User: How can a small helical binder hold a site where greasy and aromatic side chains lie among polar strands and acidic loops? The target is an ACT domain-containing protein from Anaeroplasma, and the binder has 72 residues.

Target: MIVNQLAIYTQNDKGNVYNILKILGDKKINIVSLNLADTEDFGILRLITEDNKAAQKALTDEGYMTTLTDLLSIMVKNEPGDLEKILKKLADAKVNIEYIYSYSKDGYTYILIKTDDLEATRKILE

Starting binder: EDKFSFSPKGLLKQVRSFKGDEKKLEGFKKIHKFFFEKNKEEMSEEEIEEFEREFKKAAKEAEEEIERRRRQ

In silico complex, binder last:
Amino acid sequence: MIVNQLAIYTQNDKGNVYNILKILGDKKINIVSLNLADTEDFGILRLITEDNKAAQKALTDEGYMTTLTDLLSIMVKNEPGDLEKILKKLADAKVNIEYIYSYSKDGYTYILIKTDDLEATRKILE
Amino acid sequence: EDKFSFSPKGLLKQVRSFKGDEKKLEGFKKIHKFFFEKNKEEMSEEEIEEFEREFKKAAKEAEEEIERRRRQ
Repeated sequence: MIVNQLAIYTQNDKGNVYNILKILGDKKINIVSLNLADTEDFGILRLITEDNKAAQKALTDEGYMTTLTDLLSIMVKNEPGDLEKILKKLADAKVNIEYIYSYSKDGYTYILIKTDDLEATRKILE
Repeated sequence: EDKFSFSPKGLLKQVRSFKGDEKKLEGFKKIHKFFFEKNKEEMSEEEIEEFEREFKKAAKEAEEEIERRRRQ
């Protein structure tokens, strides 16, 4: 499945993540998943929200630079080795994983994967 | 596909919030460079020109505020 992610580029100053979340909360935009990737110089806040276009507009209006990005979403069973099998297929196919994270909703776990070619990656995993 | 977004008015609002903090301006410039390099191949020439023009305008305002505060 393909899901859409909102990425927000933010300075590493105290309270910047809080400010972003407050803006979204004031707009009543629910957040499904959150991941913060820190670099030495700035952070990238990666969100799955229930309304990414409204979230993007709200944050862009406040001066944040943002990107909407498609990710591959894979539902994983609660069995040992399921994620390992997926990652082995990608490694064998020499797929570059830019980043990976997960979230849980309604008793299911979803693995989110960014690669250079999501459609090719999806076909490998079928 | 990736869909970048920025707002000229938003950029000005953000640099004004720096209140002459040089570290915040430095971070802002690094974010701009990374964001542009990440998205430039999906930008039209007109979008590139607008993005760079509006960023330079906002950065210049912040630089002038830093200089003004140094004289005080």

Expert: It has to cover nonpolar surface without stranding polar groups away from water. Initially, the binder's opening loop runs along the target's Thr66 to Asp70, its first helix meets target Glu62 and Gly63, and its second helix covers target Tyr9, Phe42 and Met65. Every structure and outcome here comes from computer prediction rather than laboratory measurement.

User: The first round tries F34M, in the binder's second helix. What happens?

Expert: It is predicted to be neutral, so the starting design stays. Binder Phe34 rests against the target's Tyr9, Phe42 and Ile44, and methionine keeps all but Ile44. The ring seems dispensable.

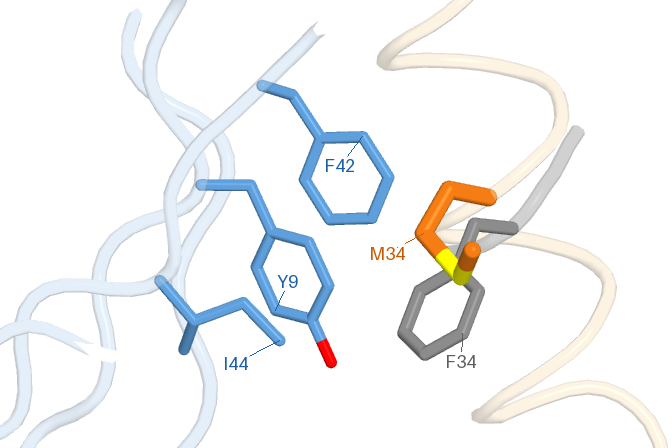
F34M beside Tyr9, Phe42 and Ile44, with the old side chain gray, the new one orange and target residues blue. Only one of the repeated predictions is pictured each time, with dashes for its possible hydrogen bonds; some don't hold up in repeat predictions, and the text doesn't count them.

User: What about I31F, on the same helix?

Expert: The prediction is that it is harmful, and it is dropped. Binder Ile31 nestles against target Tyr9, Thr10, Gln11 and Phe42. Phenylalanine yields no reliable binding arrangement, perhaps because the ring is too bulky.

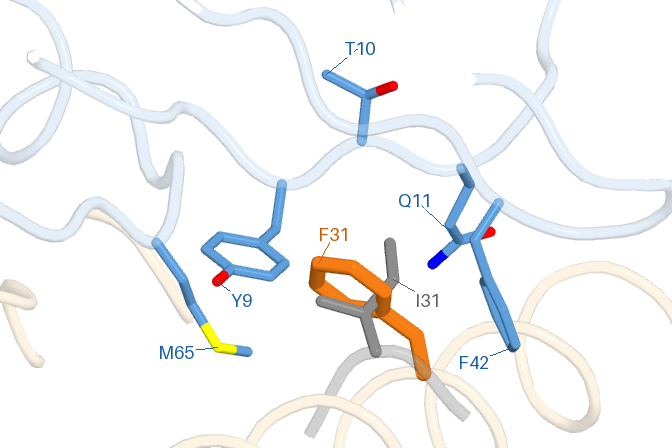
I31F near target Tyr9, Gln11 and Phe42.

User: And F34H?

Expert: This is predicted to be harmless, but is not adopted. Like methionine, histidine keeps target Tyr9 and Phe42 and lets go of Ile44, so the position appears to tolerate some polarity.

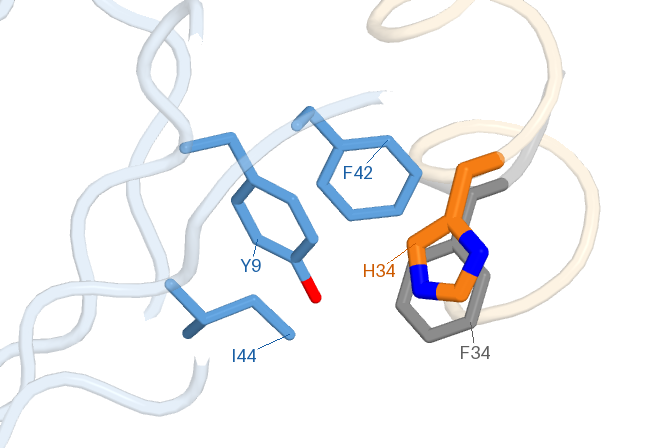
F34H with target Tyr9, Phe42 and Ile44.

User: How does L11I/F35K fare?

Expert: The pair is predicted to be strongly deleterious and is discarded. Binder Leu11, in the first helix, only grazes the target, whereas Phe35, in the second, lies on target Tyr9, Met65 and Thr66. The new complex cannot be modelled confidently. Burying lysine's charge is a plausible cause, though the substitutions are not separated.

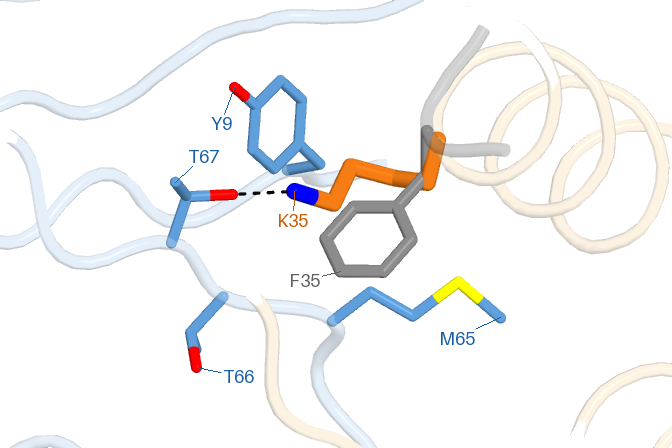
F35K near target Tyr9, Met65, Thr66 and Thr67.

User: What does F28L/K38L do in the second helix?

Expert: Its predicted effect is neutral, and the starting design stands. Binder Phe28 gives up its packing on target Met65, Lys38 loses its salt bridge to target Glu98, and both leucines merely brush the surface. Neither interaction looks essential here.

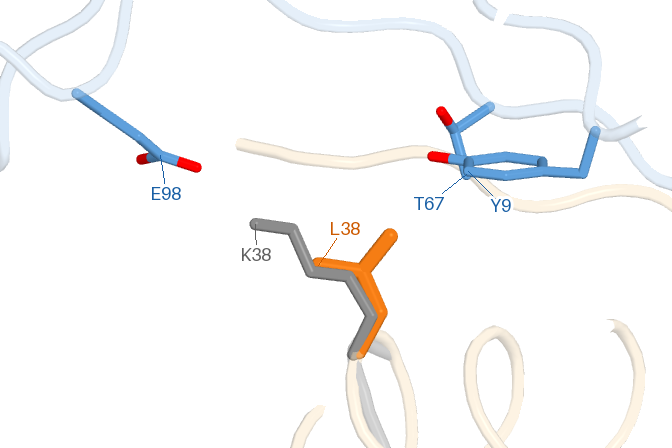
K38L with target Tyr9, Thr67 and Glu98.

User: And F34A?

Expert: Alanine is predicted to be beneficial, giving a new best design so far. It touches only target Phe42, losing Tyr9 and Ile44. Lost contacts do not explain a gain, but a small, helix-favoring residue may let the helix settle more comfortably.

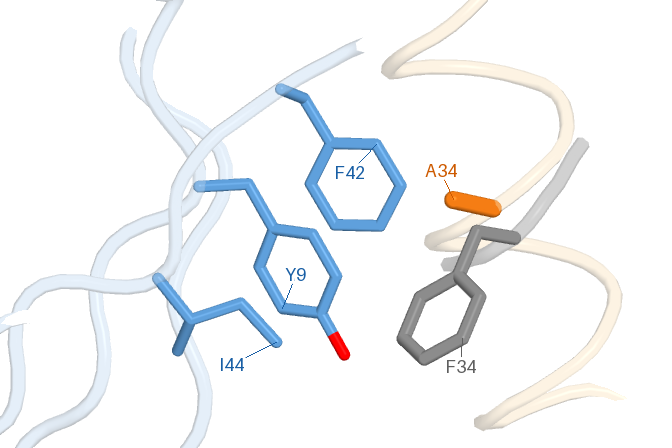
F34A beside target Tyr9, Phe42 and Ile44.

User: What comes of adding D2Q/G10R?

Expert: Together they are predicted to be harmful and are left out. In the opening loop, binder Asp2 hydrogen-bonds to target Thr69, while glutamine finds no lasting partner. In the first helix, Arg10 reaches the backbone of target Asp61, which glycine hardly touches, but binder Gln14 leaves target Gly63. Either substitution could be responsible.

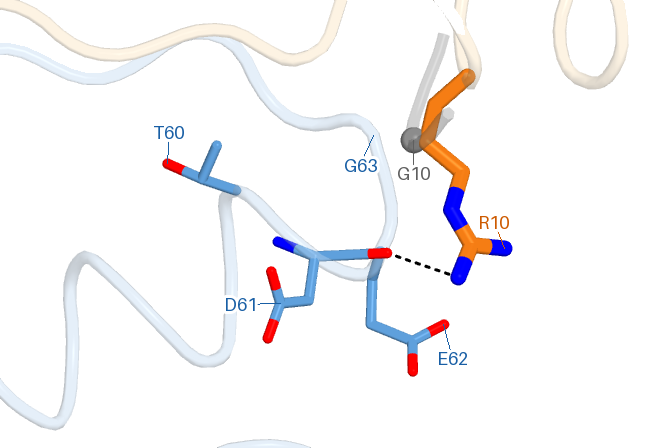
G10R near target Thr60, Asp61, Glu62 and Gly63.

User: How about I31V?

Expert: This is predicted to be helpful and is carried forward with F34A. Valine retains target Tyr9, Thr10 and Gln11 and adds Met65, while binder Lys38 trades its salt bridge for packing on target Phe42 and Ile44. A shorter nonpolar side chain probably fits this spot more snugly.

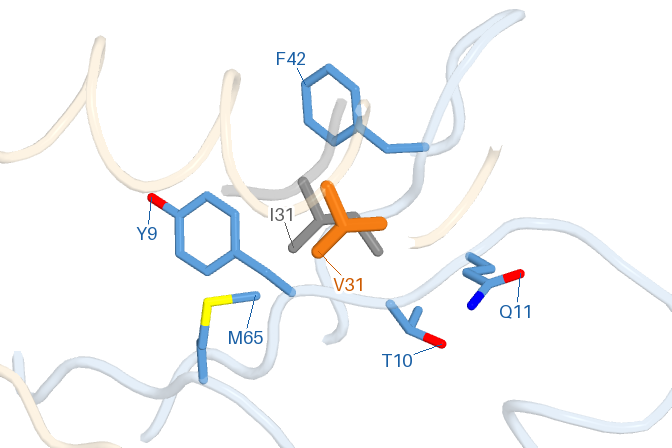
I31V among target Tyr9, Thr10, Gln11 and Met65.

User: And F35L?

Expert: Leucine is predicted to be deleterious, so phenylalanine stays. Binder Phe35 now spans target Tyr9, Met65, Thr66 and Thr67, but leucine misses the threonines. New packing elsewhere, including binder Leu11 and Phe28 on target Met65, apparently cannot compensate.

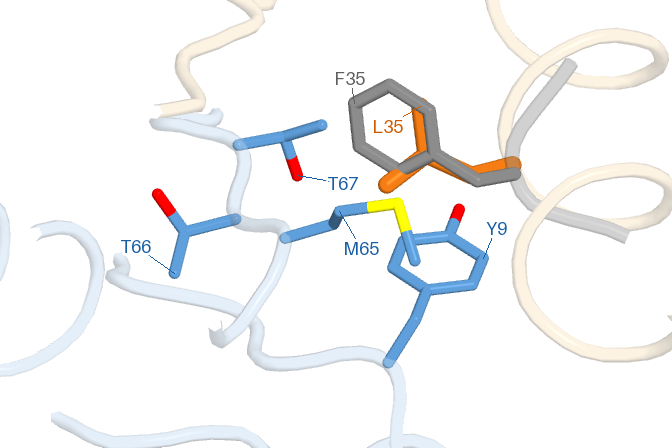
F35L against target Tyr9, Met65, Thr66 and Thr67.

User: What does K3R change in the opening loop?

Expert: It is predicted to be neutral and is not kept. Either residue bonds backbone to backbone with target Leu68, an interaction that needs no particular side chain.

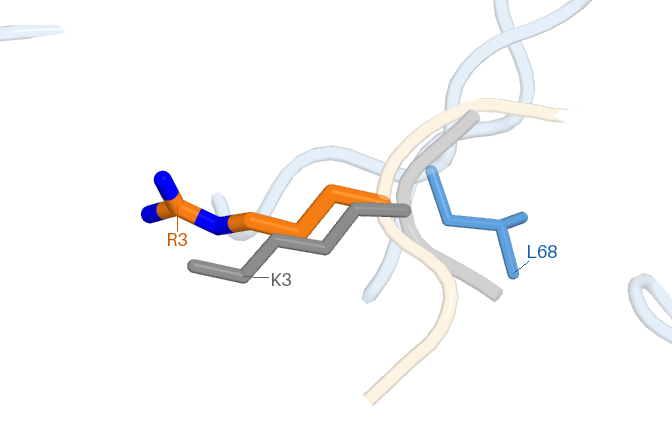
K3R beside target Leu68.

User: What about F35M?

Expert: A harmful effect is predicted, leaving the best design so far unchanged. Methionine, like leucine, holds target Tyr9 and Met65 but loses Thr66 and Thr67. Hydrophobicity alone seems insufficient without a ring's breadth.

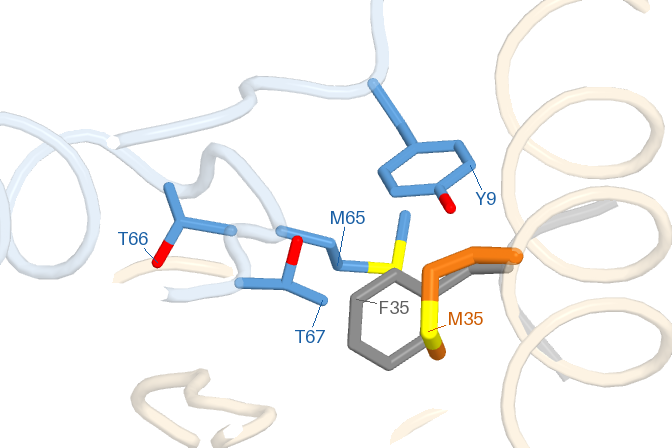
F35M with target Tyr9, Met65, Thr66 and Thr67.

User: And V31Q?

Expert: Glutamine is predicted to be severely deleterious, and valine remains. It still meets target Tyr9, Thr10 and Gln11, but not Met65. The larger cost may be squeezing a longer, polar side chain into a tight space without a hydrogen-bond partner.

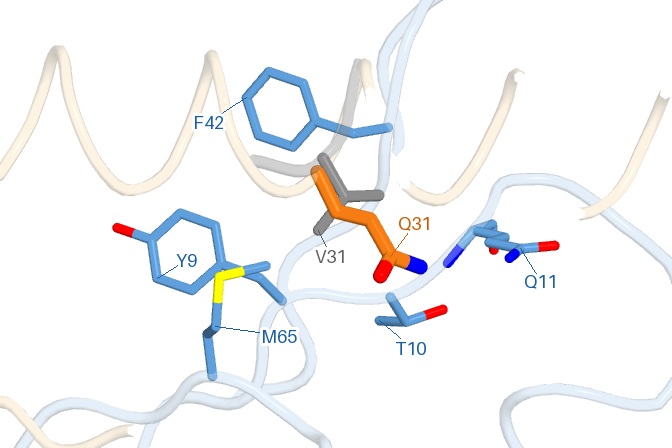
V31Q among target Tyr9, Thr10, Gln11 and Met65.

User: How does F4L do in the opening loop?

Expert: It is predicted to be harmless, without earning a place. Binder Phe4 only skims the target. Leucine rests on target Thr67, but that seems to add little.

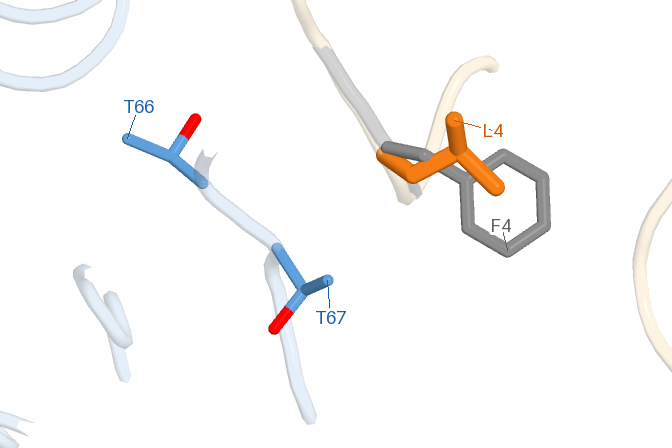
F4L near target Thr66 and Thr67.

User: What happens with F35E?

Expert: This round is predicted to be very harmful and is rejected. The ring's packing from target Tyr9 to Thr67 gives way to a complex with no dependable placement. A carboxylate is probably costly to strip of water on this largely nonpolar patch.

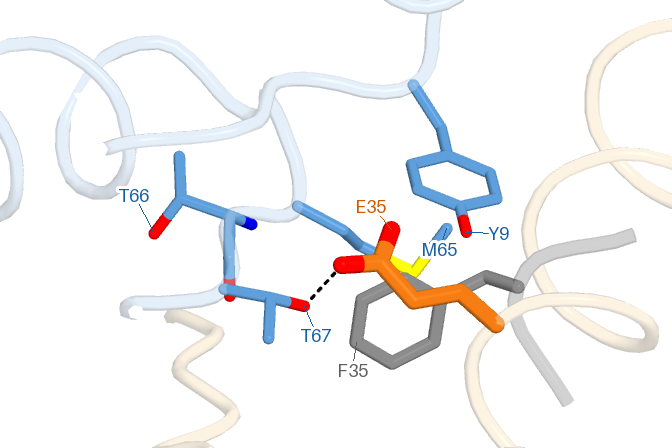
F35E near target Tyr9, Met65, Thr66 and Thr67.

User: And F35Y?

Expert: Tyrosine is predicted to be neutral, so Phe35 is retained in the binder. It preserves the packing on target Tyr9, Met65, Thr66 and Thr67, and adds a hydrogen bond to the Thr66 backbone. The ring seems to be what matters, and the bond may only repay the hydroxyl's lost water.

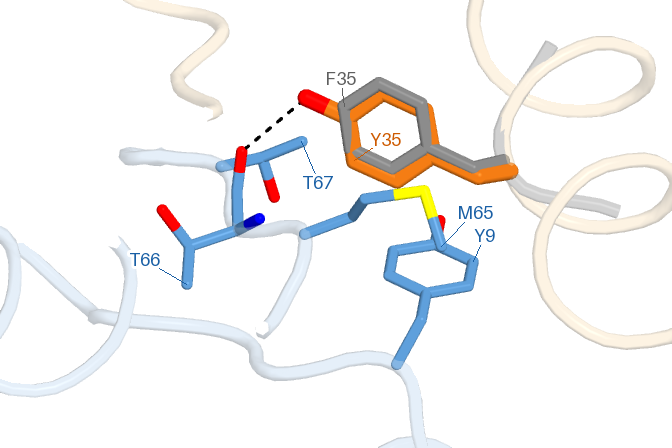
F35Y against target Tyr9, Met65, Thr66 and Thr67.

User: What about E1S/Q14F?

Expert: The pair is predicted to be beneficial, and both join the best design so far. Binder position 1 goes from glancing contact to nothing steady. Phe14 keeps glutamine's contact with target Gly63 and adds Tyr64. Binder Phe28 and His32 settle on target Met65 as Val31 leaves it, and the opening loop gains a backbone bond to target Thr67 while losing one to Thr66. Aromatic packing is an appealing explanation, but neither substitution is tested alone.

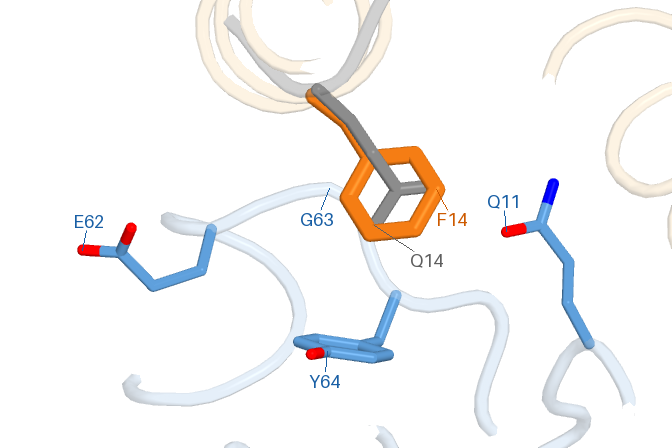
Q14F near target Glu62, Gly63 and Tyr64.

User: And S5K, in the opening loop?

Expert: Lysine is predicted to be deleterious and is set aside. Like serine, it lies against target Gln56. It restores the backbone bond to target Thr66, but binder Lys3 loses its bond to Thr67, suggesting that the long side chain shifts the loop unfavorably.

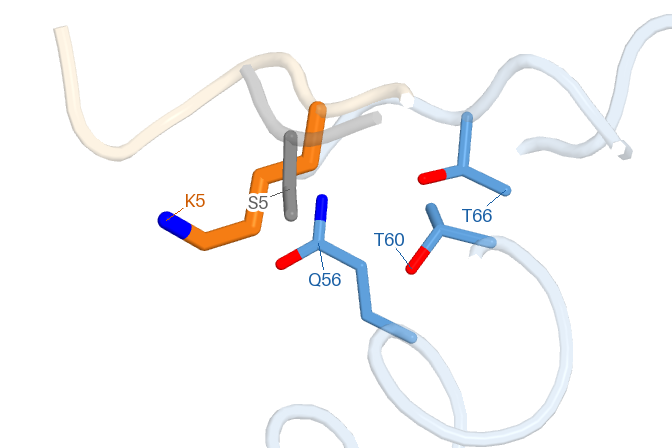
S5K with target Gln56, Thr60 and Thr66.

User: What does S5T do?

Expert: Threonine is predicted to be helpful and is adopted. It packs on target Gln56 just as serine does, so the contacts leave the gain unexplained. Its branched shape may steady an extended backbone.

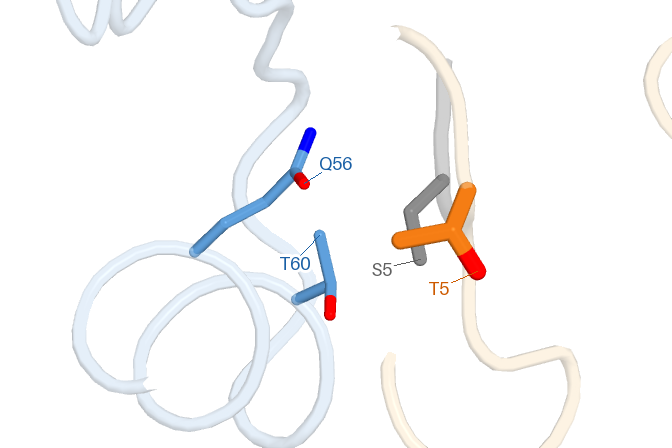
S5T beside target Gln56 and Thr60.

User: And D2R?

Expert: It is predicted to be strongly harmful, so aspartate stays. Binder Asp2 now makes a backbone hydrogen bond to target Lys53. Arginine loses it and only brushes target Thr67, Leu68 and Thr69, while binder Asn39 comes off Thr67. Reversed charge or added bulk may unsettle the loop.

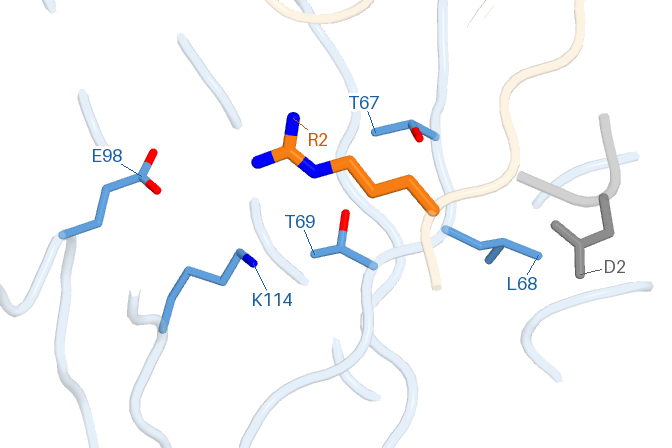
D2R, with the old binder overlaid on the new pose, near target Thr67, Leu68, Thr69, Glu98 and Lys114.

User: Which design is best overall?

Expert: The one carrying E1S/S5T/Q14F/I31V/F34A. Its interface is modelled with confidence, and it is predicted to be far better than the start.

Final binder: SDKFTFSPKGLLKFVRSFKGDEKKLEGFKKVHKAFFEKNKEEMSEEEIEEFEREFKKAAKEAEEEIERRRRQ

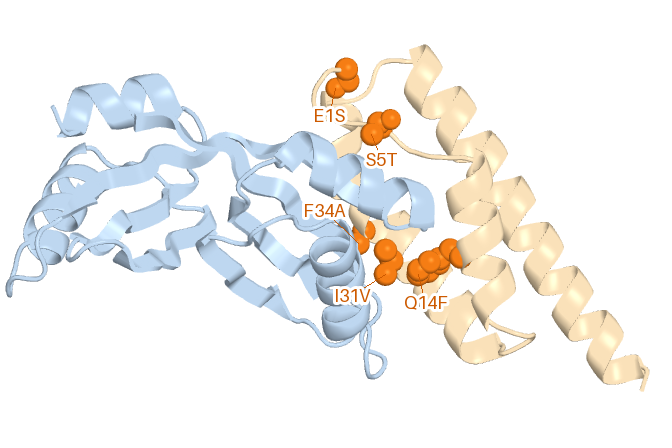
The final complex, with the target pale blue, the binder pale orange and side chains that differ from the start as orange spheres.

User: So what does this target want from a binder?

Expert: The predictions favor a closely fitted second helix over target Tyr9, Phe42 and Met65. On the binder, that means an aromatic ring at 35, either phenylalanine or tyrosine, a compact valine at 31 and a small alanine at 34. They also favor an opening loop that bonds through its backbone to target Thr67 and Leu68, with aspartate at 2 and threonine at 5. Binder Phe14 against target Gly63 and Tyr64 is favored too, though only in company with Ser1.

The substitutions to avoid, by these predictions, are charged or non-aromatic residues at binder position 35, bulky or polar ones at 31, arginine at 2 and lysine at 5.